# Designing a minibinder against a YhbY family RNA-binding protein

The target was a YhbY family RNA-binding protein from Candidatus Stercoripulliclostridium, possibly a single domain of it. The site was a largely helical surface and its adjoining loops, where acidic side chains border a nonpolar patch. All structures and binding outcomes here came from a model, and none was measured.

Target sequence: MINSRQRSELRAMANGVEAIFQIGKAGVTEALAEELVGALKARELVKITVLRTAEGTMKELMDEVCTMTGADPVSVCGRKLVIYKAPEDRSKAKIKV

Starting 85-residue binder: DEERRRRLRRLERALRQLAVLARIYARHGFSREAILRAIERFLRRSGMPADLRRRILEGLRGSSPEDWERILEEARRQVEEERRQ

A model of the two together, with the target as the first chain:
Amino acid sequence: MINSRQRSELRAMANGVEAIFQIGKAGVTEALAEELVGALKARELVKITVLRTAEGTMKELMDEVCTMTGADPVSVCGRKLVIYKAPEDRSKAKIKV
Amino acid sequence: DEERRRRLRRLERALRQLAVLARIYARHGFSREAILRAIERFLRRSGMPADLRRRILEGLRGSSPEDWERILEEARRQVEEERRQ
Repeated sequence: MINSRQRSELRAMANGVEAIFQIGKAGVTEALAEELVGALKARELVKITVLRTAEGTMKELMDEVCTMTGADPVSVCGRKLVIYKAPEDRSKAKIKV
Repeated sequence: DEERRRRLRRLERALRQLAVLARIYARHGFSREAILRAIERFLRRSGMPADLRRRILEGLRGSSPEDWERILEEARRQVEEERRQ
């Protein structure tokens, strides 16, 4: 779990991250979770748009996403979720936190 | 008895989600240690008792990552069967 300082730094970087994943009516599916894990491994920081057709609160969806992907929650802003996963080998980290 | 069935339903759901997590991480080439850390983190977040978490992790450590989805799914099926009794 990232600490408060790390989360704050990641939030600042999140403003520049494009949201290329969506949660819709089907929710957090296994297929979406698998795509997110691949993206987290490649990019470390990922932004997700929650469509208005999705069921559940933003908090519930963030918890579910992090549970199914192993990611850390970074921010919930409007209908955007930002998640983070550090690489196994920190020398290969793209984001220094 | 109803409380027991509710606890078993929660455990069954947790094991199902954990099997999915193990499969996904294995498919993406995460190391054995990375998968075990993800599983341990999941178990802590699920509120699973420490003794049960230890038993699950020890069972996985005694086997290979390619078998972990199967092992976790079998555990889920055993919980499902116990719940239906």

The binder's first helix lay against target Glu30, Glu34, Val37 and Thr69, while its second reached Thr67, Gly70 and Glu88. Each trial mutated the current lead, initially this starting design, and was compared with it.

## The helix 1 edge and the helix 2 face

Trial 1 combined H28R and G59R, and outperformed the starting design in silico. Binder His28, in helix 1, had packed against target Glu34 and Val37 and made a backbone hydrogen bond to Lys41. Arginine instead formed a salt bridge with Glu34, a natural match for that acidic edge. Binder position 59, in helix 3, had no lasting target contact before or after. Neither mutation was tested alone, and both were carried forward.

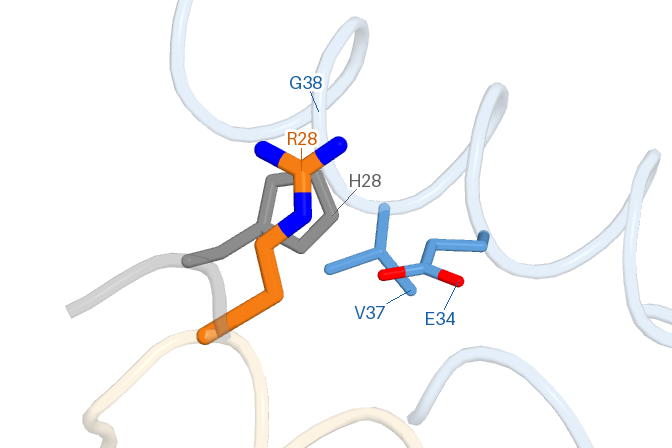
H28R near target Glu34, Val37 and Gly38, with the old side chain gray, the new one orange and target residues blue. Dashes in these pictures mark polar contacts in a single prediction; the text goes by what most predictions agree on, which may be fewer bonds.

With V20A and F42W, trial 2 underperformed the current lead in silico. Shortening binder Val20 in helix 1 left it only grazing target Glu30 and Met68. In helix 2, Phe42 had rested on target Cys66, Thr67 and Gly70; tryptophan added a hydrogen bond to the Cys66 backbone but lost Gly70. Either loss of packing could have been responsible.

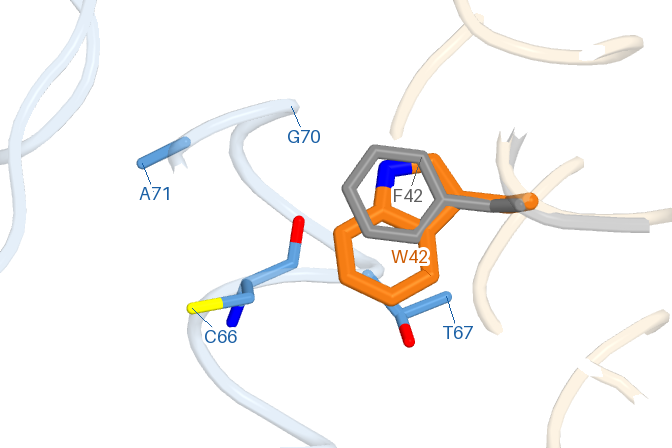
F42W beside target Cys66, Thr67, Gly70 and Ala71.

Trial 3 introduced R28Y and F42Y, and underperformed by a wide margin in silico. Binder Tyr28 exchanged the salt bridge to target Glu34 for a hydrogen bond to its backbone and packing on Val37 and Gly38. Binder Tyr42 kept the phenylalanine's packing and added hydrogen bonds to the target backbone at Cys66 and Ala71. Binder Arg27 also lost its bridge to target Glu30. This pair alone could not show which tyrosine was costly.

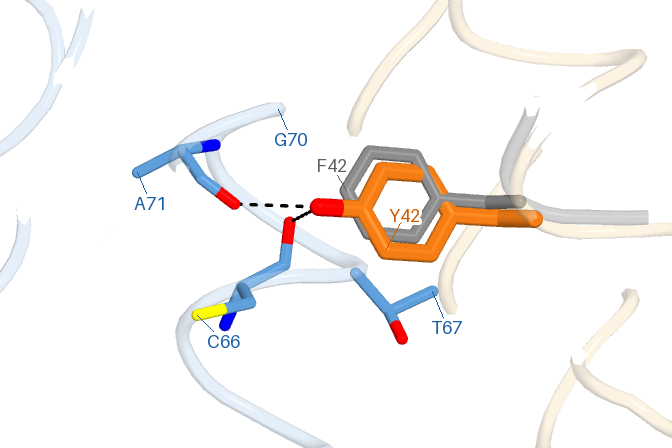
F42Y with target Cys66, Thr67, Gly70 and Ala71.

Y25A and R27N, both in helix 1, heavily underperformed in silico in trial 4. The model could no longer place the binder reliably. Binder Tyr25 had packed on target Val37, Thr69 and Lys85 and hydrogen-bonded to the Thr69 backbone, while Arg27 had bridged Glu30 and Glu34. Removing a large ring and a positive charge together probably stripped away too much anchoring.

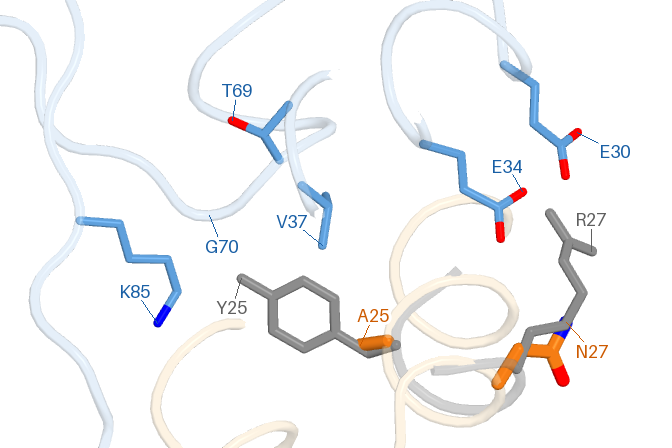
Y25A and R27N laid onto the earlier pose, near target Glu30, Glu34, Val37, Thr69, Gly70 and Lys85.

## Helix 2 and the target's loops

Trial 5 paired A34H with R41W, and the variant badly underperformed in silico. Binder Ala34 had sat against target Glu88, and Arg41 had touched Met1 and hydrogen-bonded to the Gly70 backbone. No dependable binding arrangement emerged for the variant. The two rings may have been awkward to fit against these loops, though their effects could not be separated.

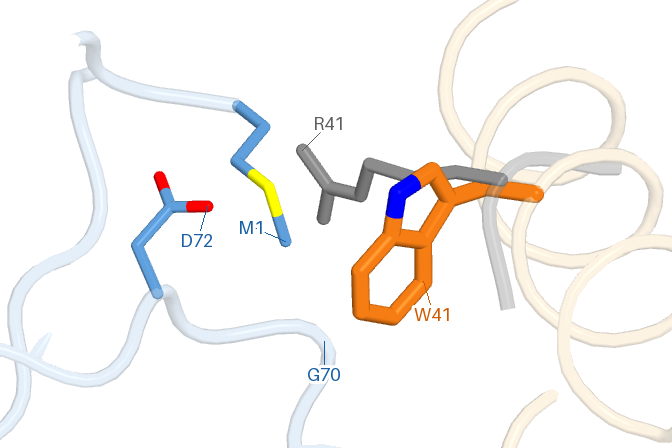
R41W near target Met1, Gly70 and Asp72.

R45M, alone in trial 6, underperformed the current lead in silico. Both side chains at this helix 2 position packed on target Met1, and elsewhere binder Tyr25 lost touch with target Lys85. The local contacts did not explain the drop. One possibility is that a positive charge suited the acidic surroundings better than neutral methionine.

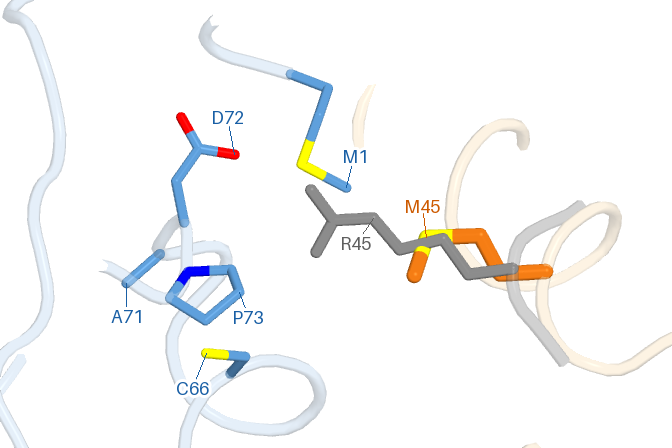
R45M among target Met1, Cys66, Ala71, Asp72 and Pro73.

## Around target Thr67

In trial 7, Q17A with A38N outperformed the current lead in silico. Binder Gln17, in helix 1, had packed on target Glu64, Thr67 and Met68, whereas alanine kept only Thr67. In helix 2, Ala38 had lacked a stable target contact, and asparagine just brushed target Gly70, Lys85 and Glu88. The contacts offered no clear reason for the gain, although an amide suits such polar neighbors. Both mutations joined the lead.

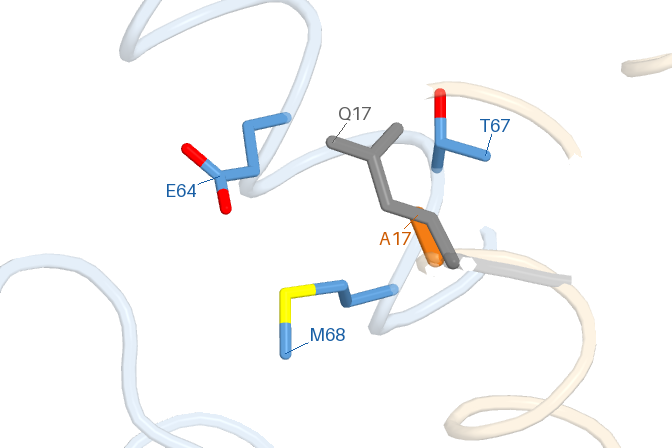
Q17A facing target Glu64, Thr67 and Met68.

Trial 8 made the single mutation L18H, which sharply underperformed in silico. Binder Leu18, in helix 1, had packed against target Thr67, which histidine hardly reached. Binder Ile24 also lost target Glu30, and Arg45 lost a salt bridge to target Asp72, although new contacts appeared elsewhere. Leucine's branched, nonpolar shape probably seated this part of the helix better than a flat, polar ring.

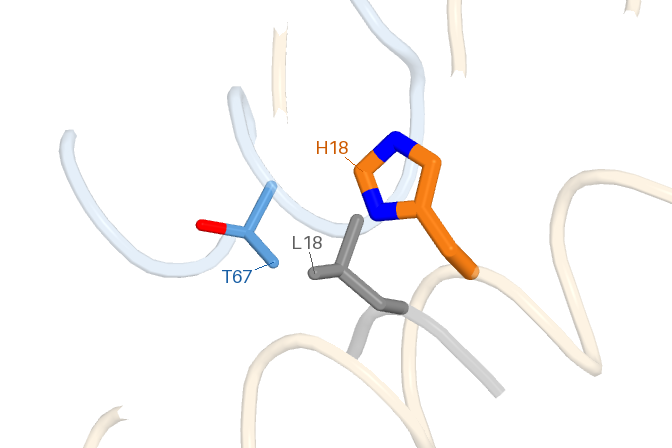
L18H next to target Thr67.

R27Y and F42V followed in trial 9 and greatly underperformed in silico. Binder Arg27 had formed salt bridges with target Glu30 and Glu34, but neutral tyrosine made only a glancing contact with Glu34. Binder Val42 still packed on target Thr67 but lost Cys66 and Gly70. Lost charge pairing and shorter reach were both plausible causes.

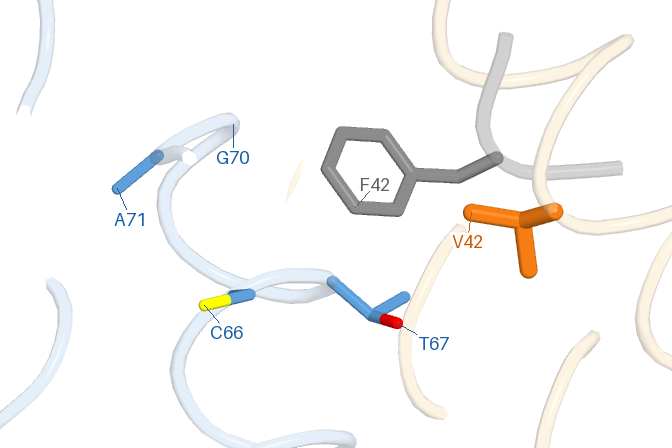
F42V beside target Cys66, Thr67, Gly70 and Ala71.

## The charged borders

The R23K and R41D variant of trial 10 underperformed in silico. In helix 1, binder Lys23 preserved arginine's packing and salt bridge with target Glu30. Binder Arg41 had hydrogen-bonded to the target Gly70 backbone and bridged Asp72, despite lying near the like-charged Lys85; aspartate held no regular target contact. That made the short, acidic replacement the likelier cause, though it was not isolated.

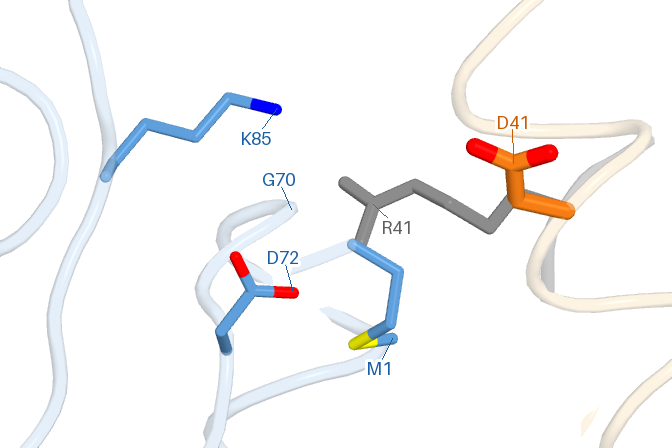
R41D near target Met1, Gly70, Asp72 and Lys85.

Trial 11, with R23W and F30W, strongly underperformed in silico. Binder Arg23 had paired with target Glu30, and Phe30, in the loop between the first two helices, had packed on target Val37 and Glu88. With both tryptophans, the binder's placement became uncertain. The missing charge, the extra bulk or both may have unsettled it.

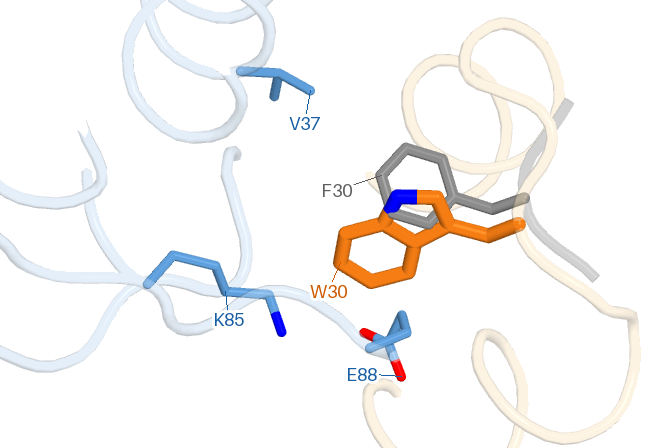
F30W laid onto the earlier pose, with target Val37, Lys85 and Glu88.

For trial 12 the mutations were L18Q and R27E, which underperformed severely in silico. Again, no convincing complex was predicted. Glutamine put a polar group where binder Leu18 had packed on target Thr67. Glutamate put a negative charge where binder Arg27 had bridged target Glu30 and Glu34, presumably turning attraction into repulsion.

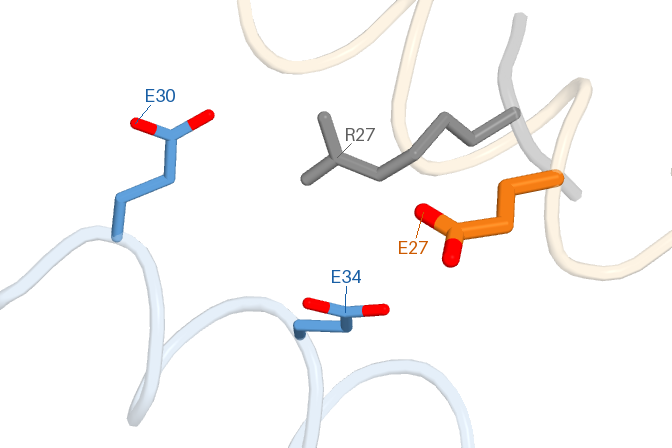
R27E facing target Glu30 and Glu34.

## The target backbone from Cys66 to Ala71

Trial 13 tested F42Y by itself, and it underperformed by a large margin in silico. As before, binder Tyr42 retained packing on target Cys66, Thr67 and Gly70 and added hydrogen bonds to the Cys66 and Ala71 backbone. The contacts looked favorable and did not account for the result. Perhaps a hydroxyl at the tip of a rigid ring could be accommodated only with strain.

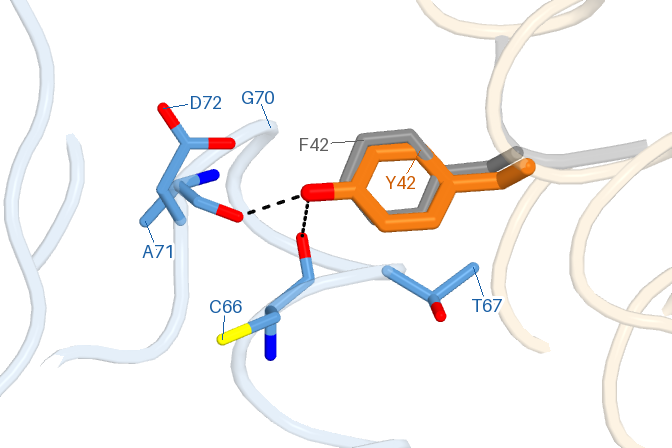
F42Y among target Cys66, Thr67, Gly70, Ala71 and Asp72.

Trial 14 tested F42Q by itself, and it outperformed the current lead in silico. Binder Gln42 gave up packing on target Cys66, kept Thr67 and Gly70, and hydrogen-bonded to the Gly70 and Ala71 backbone. Elsewhere, binder Asn38 gained hydrogen bonds to target Lys85 and Glu88, and binder Arg10 bridged target Asp63, while binder Arg45 lost its bridge to target Asp72. A flexible amide could probably meet this backbone more comfortably than tyrosine or tryptophan, with reach that valine lacked. The mutation was kept.

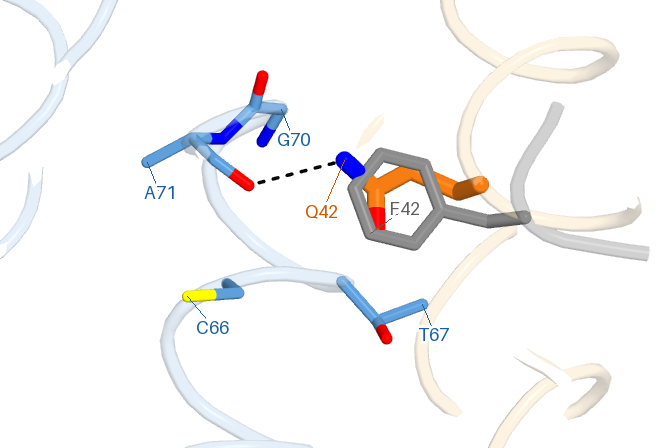
F42Q with target Cys66, Thr67, Gly70 and Ala71.

## Beside target Val37 and Glu88

R28K, in trial 15, performed on a par with the current lead in silico. By then binder Arg28 was packing on target Glu34 and Val37 without its earlier salt bridge, and lysine did the same. The two long, basic side chains seemed interchangeable here, and arginine stayed.

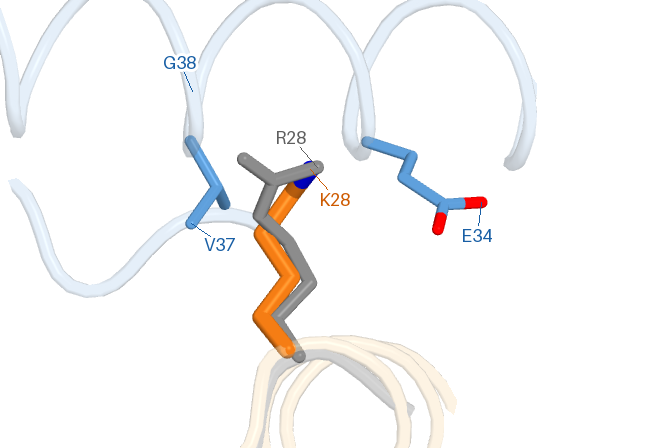
R28K near target Glu34, Val37 and Gly38.

Trial 16 combined V20I and R28L and roughly matched the current lead in silico. Binder Ile20 packed on target Glu30 and Met68 as valine had, and Leu28 maintained the packing on target Glu34 and Val37. This suggested that position 28 did not need a charge in this setting. Neither mutation was adopted.

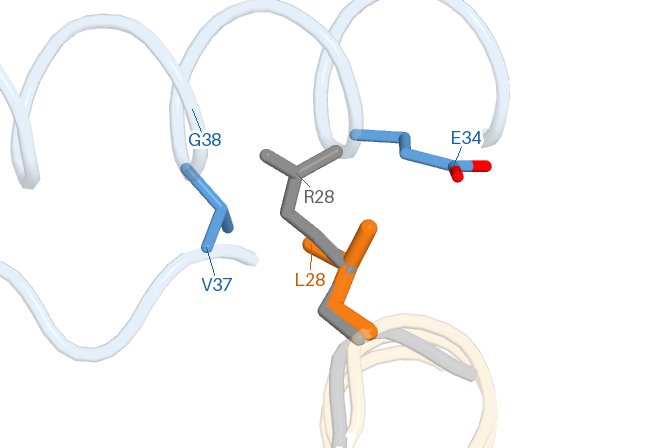
R28L beside target Glu34, Val37 and Gly38.

A34I left performance essentially unchanged in silico in trial 17. Like alanine, binder Ile34 packed on target Glu88, but binder Phe30 lost its contacts with target Val37 and Glu88. The larger side chain appeared to be tolerated without benefit, so alanine remained.

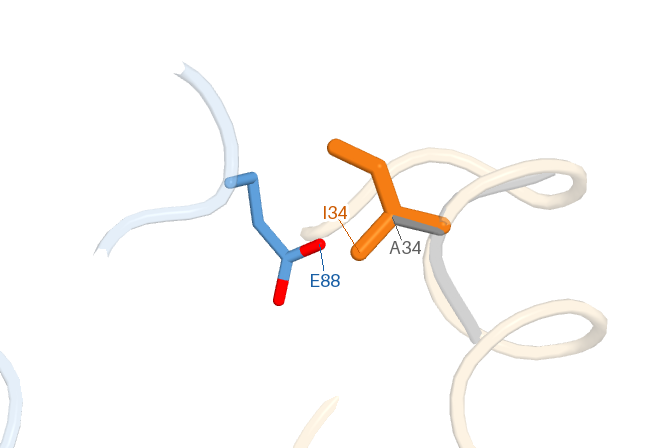
A34I against target Glu88.

## What this target wants from a binder

The best design came from trial 14 and carried Q17A, H28R, A38N, F42Q and G59R. It far outperformed the starting design in silico, with a confidently predicted interface.

Final binder sequence: DEERRRRLRRLERALRALAVLARIYARRGFSREAILRNIERQLRRSGMPADLRRRILERLRGSSPEDWERILEEARRQVEEERRQ

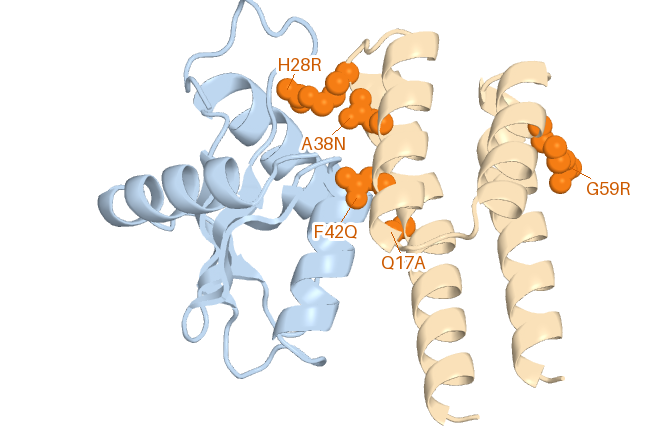
The final complex, with the target pale blue, the binder pale orange and side chains that differ from the start as orange spheres.

The predictions favor a nonpolar face on binder helix 1, with Leu18 on target Thr67, valine or isoleucine at 20 on Met68, and Ile24 and Tyr25 around Val37, which Phe30 joins from the loop. They also favor positive charges at binder positions 23 and 27, facing target Glu30 and Glu34, although those positions were only changed in pairs with others. Binder position 28 accepted arginine, lysine or, alongside V20I, leucine.

On binder helix 2, the modelled interface favors flexible polar side chains: Gln42 for the target backbone at Gly70 and Ala71, Asn38 for Lys85 and Glu88, and Arg45, which finally bridged Asp63. Keeping binder Arg41 also looks prudent.

The clearest substitutions to avoid, from single mutations, are histidine at 18, tyrosine at 42 and methionine at 45. Paired mutations also argue against shrinking Tyr25, neutralizing or reversing Arg27, and placing tryptophan at 23, 30, 41 or 42.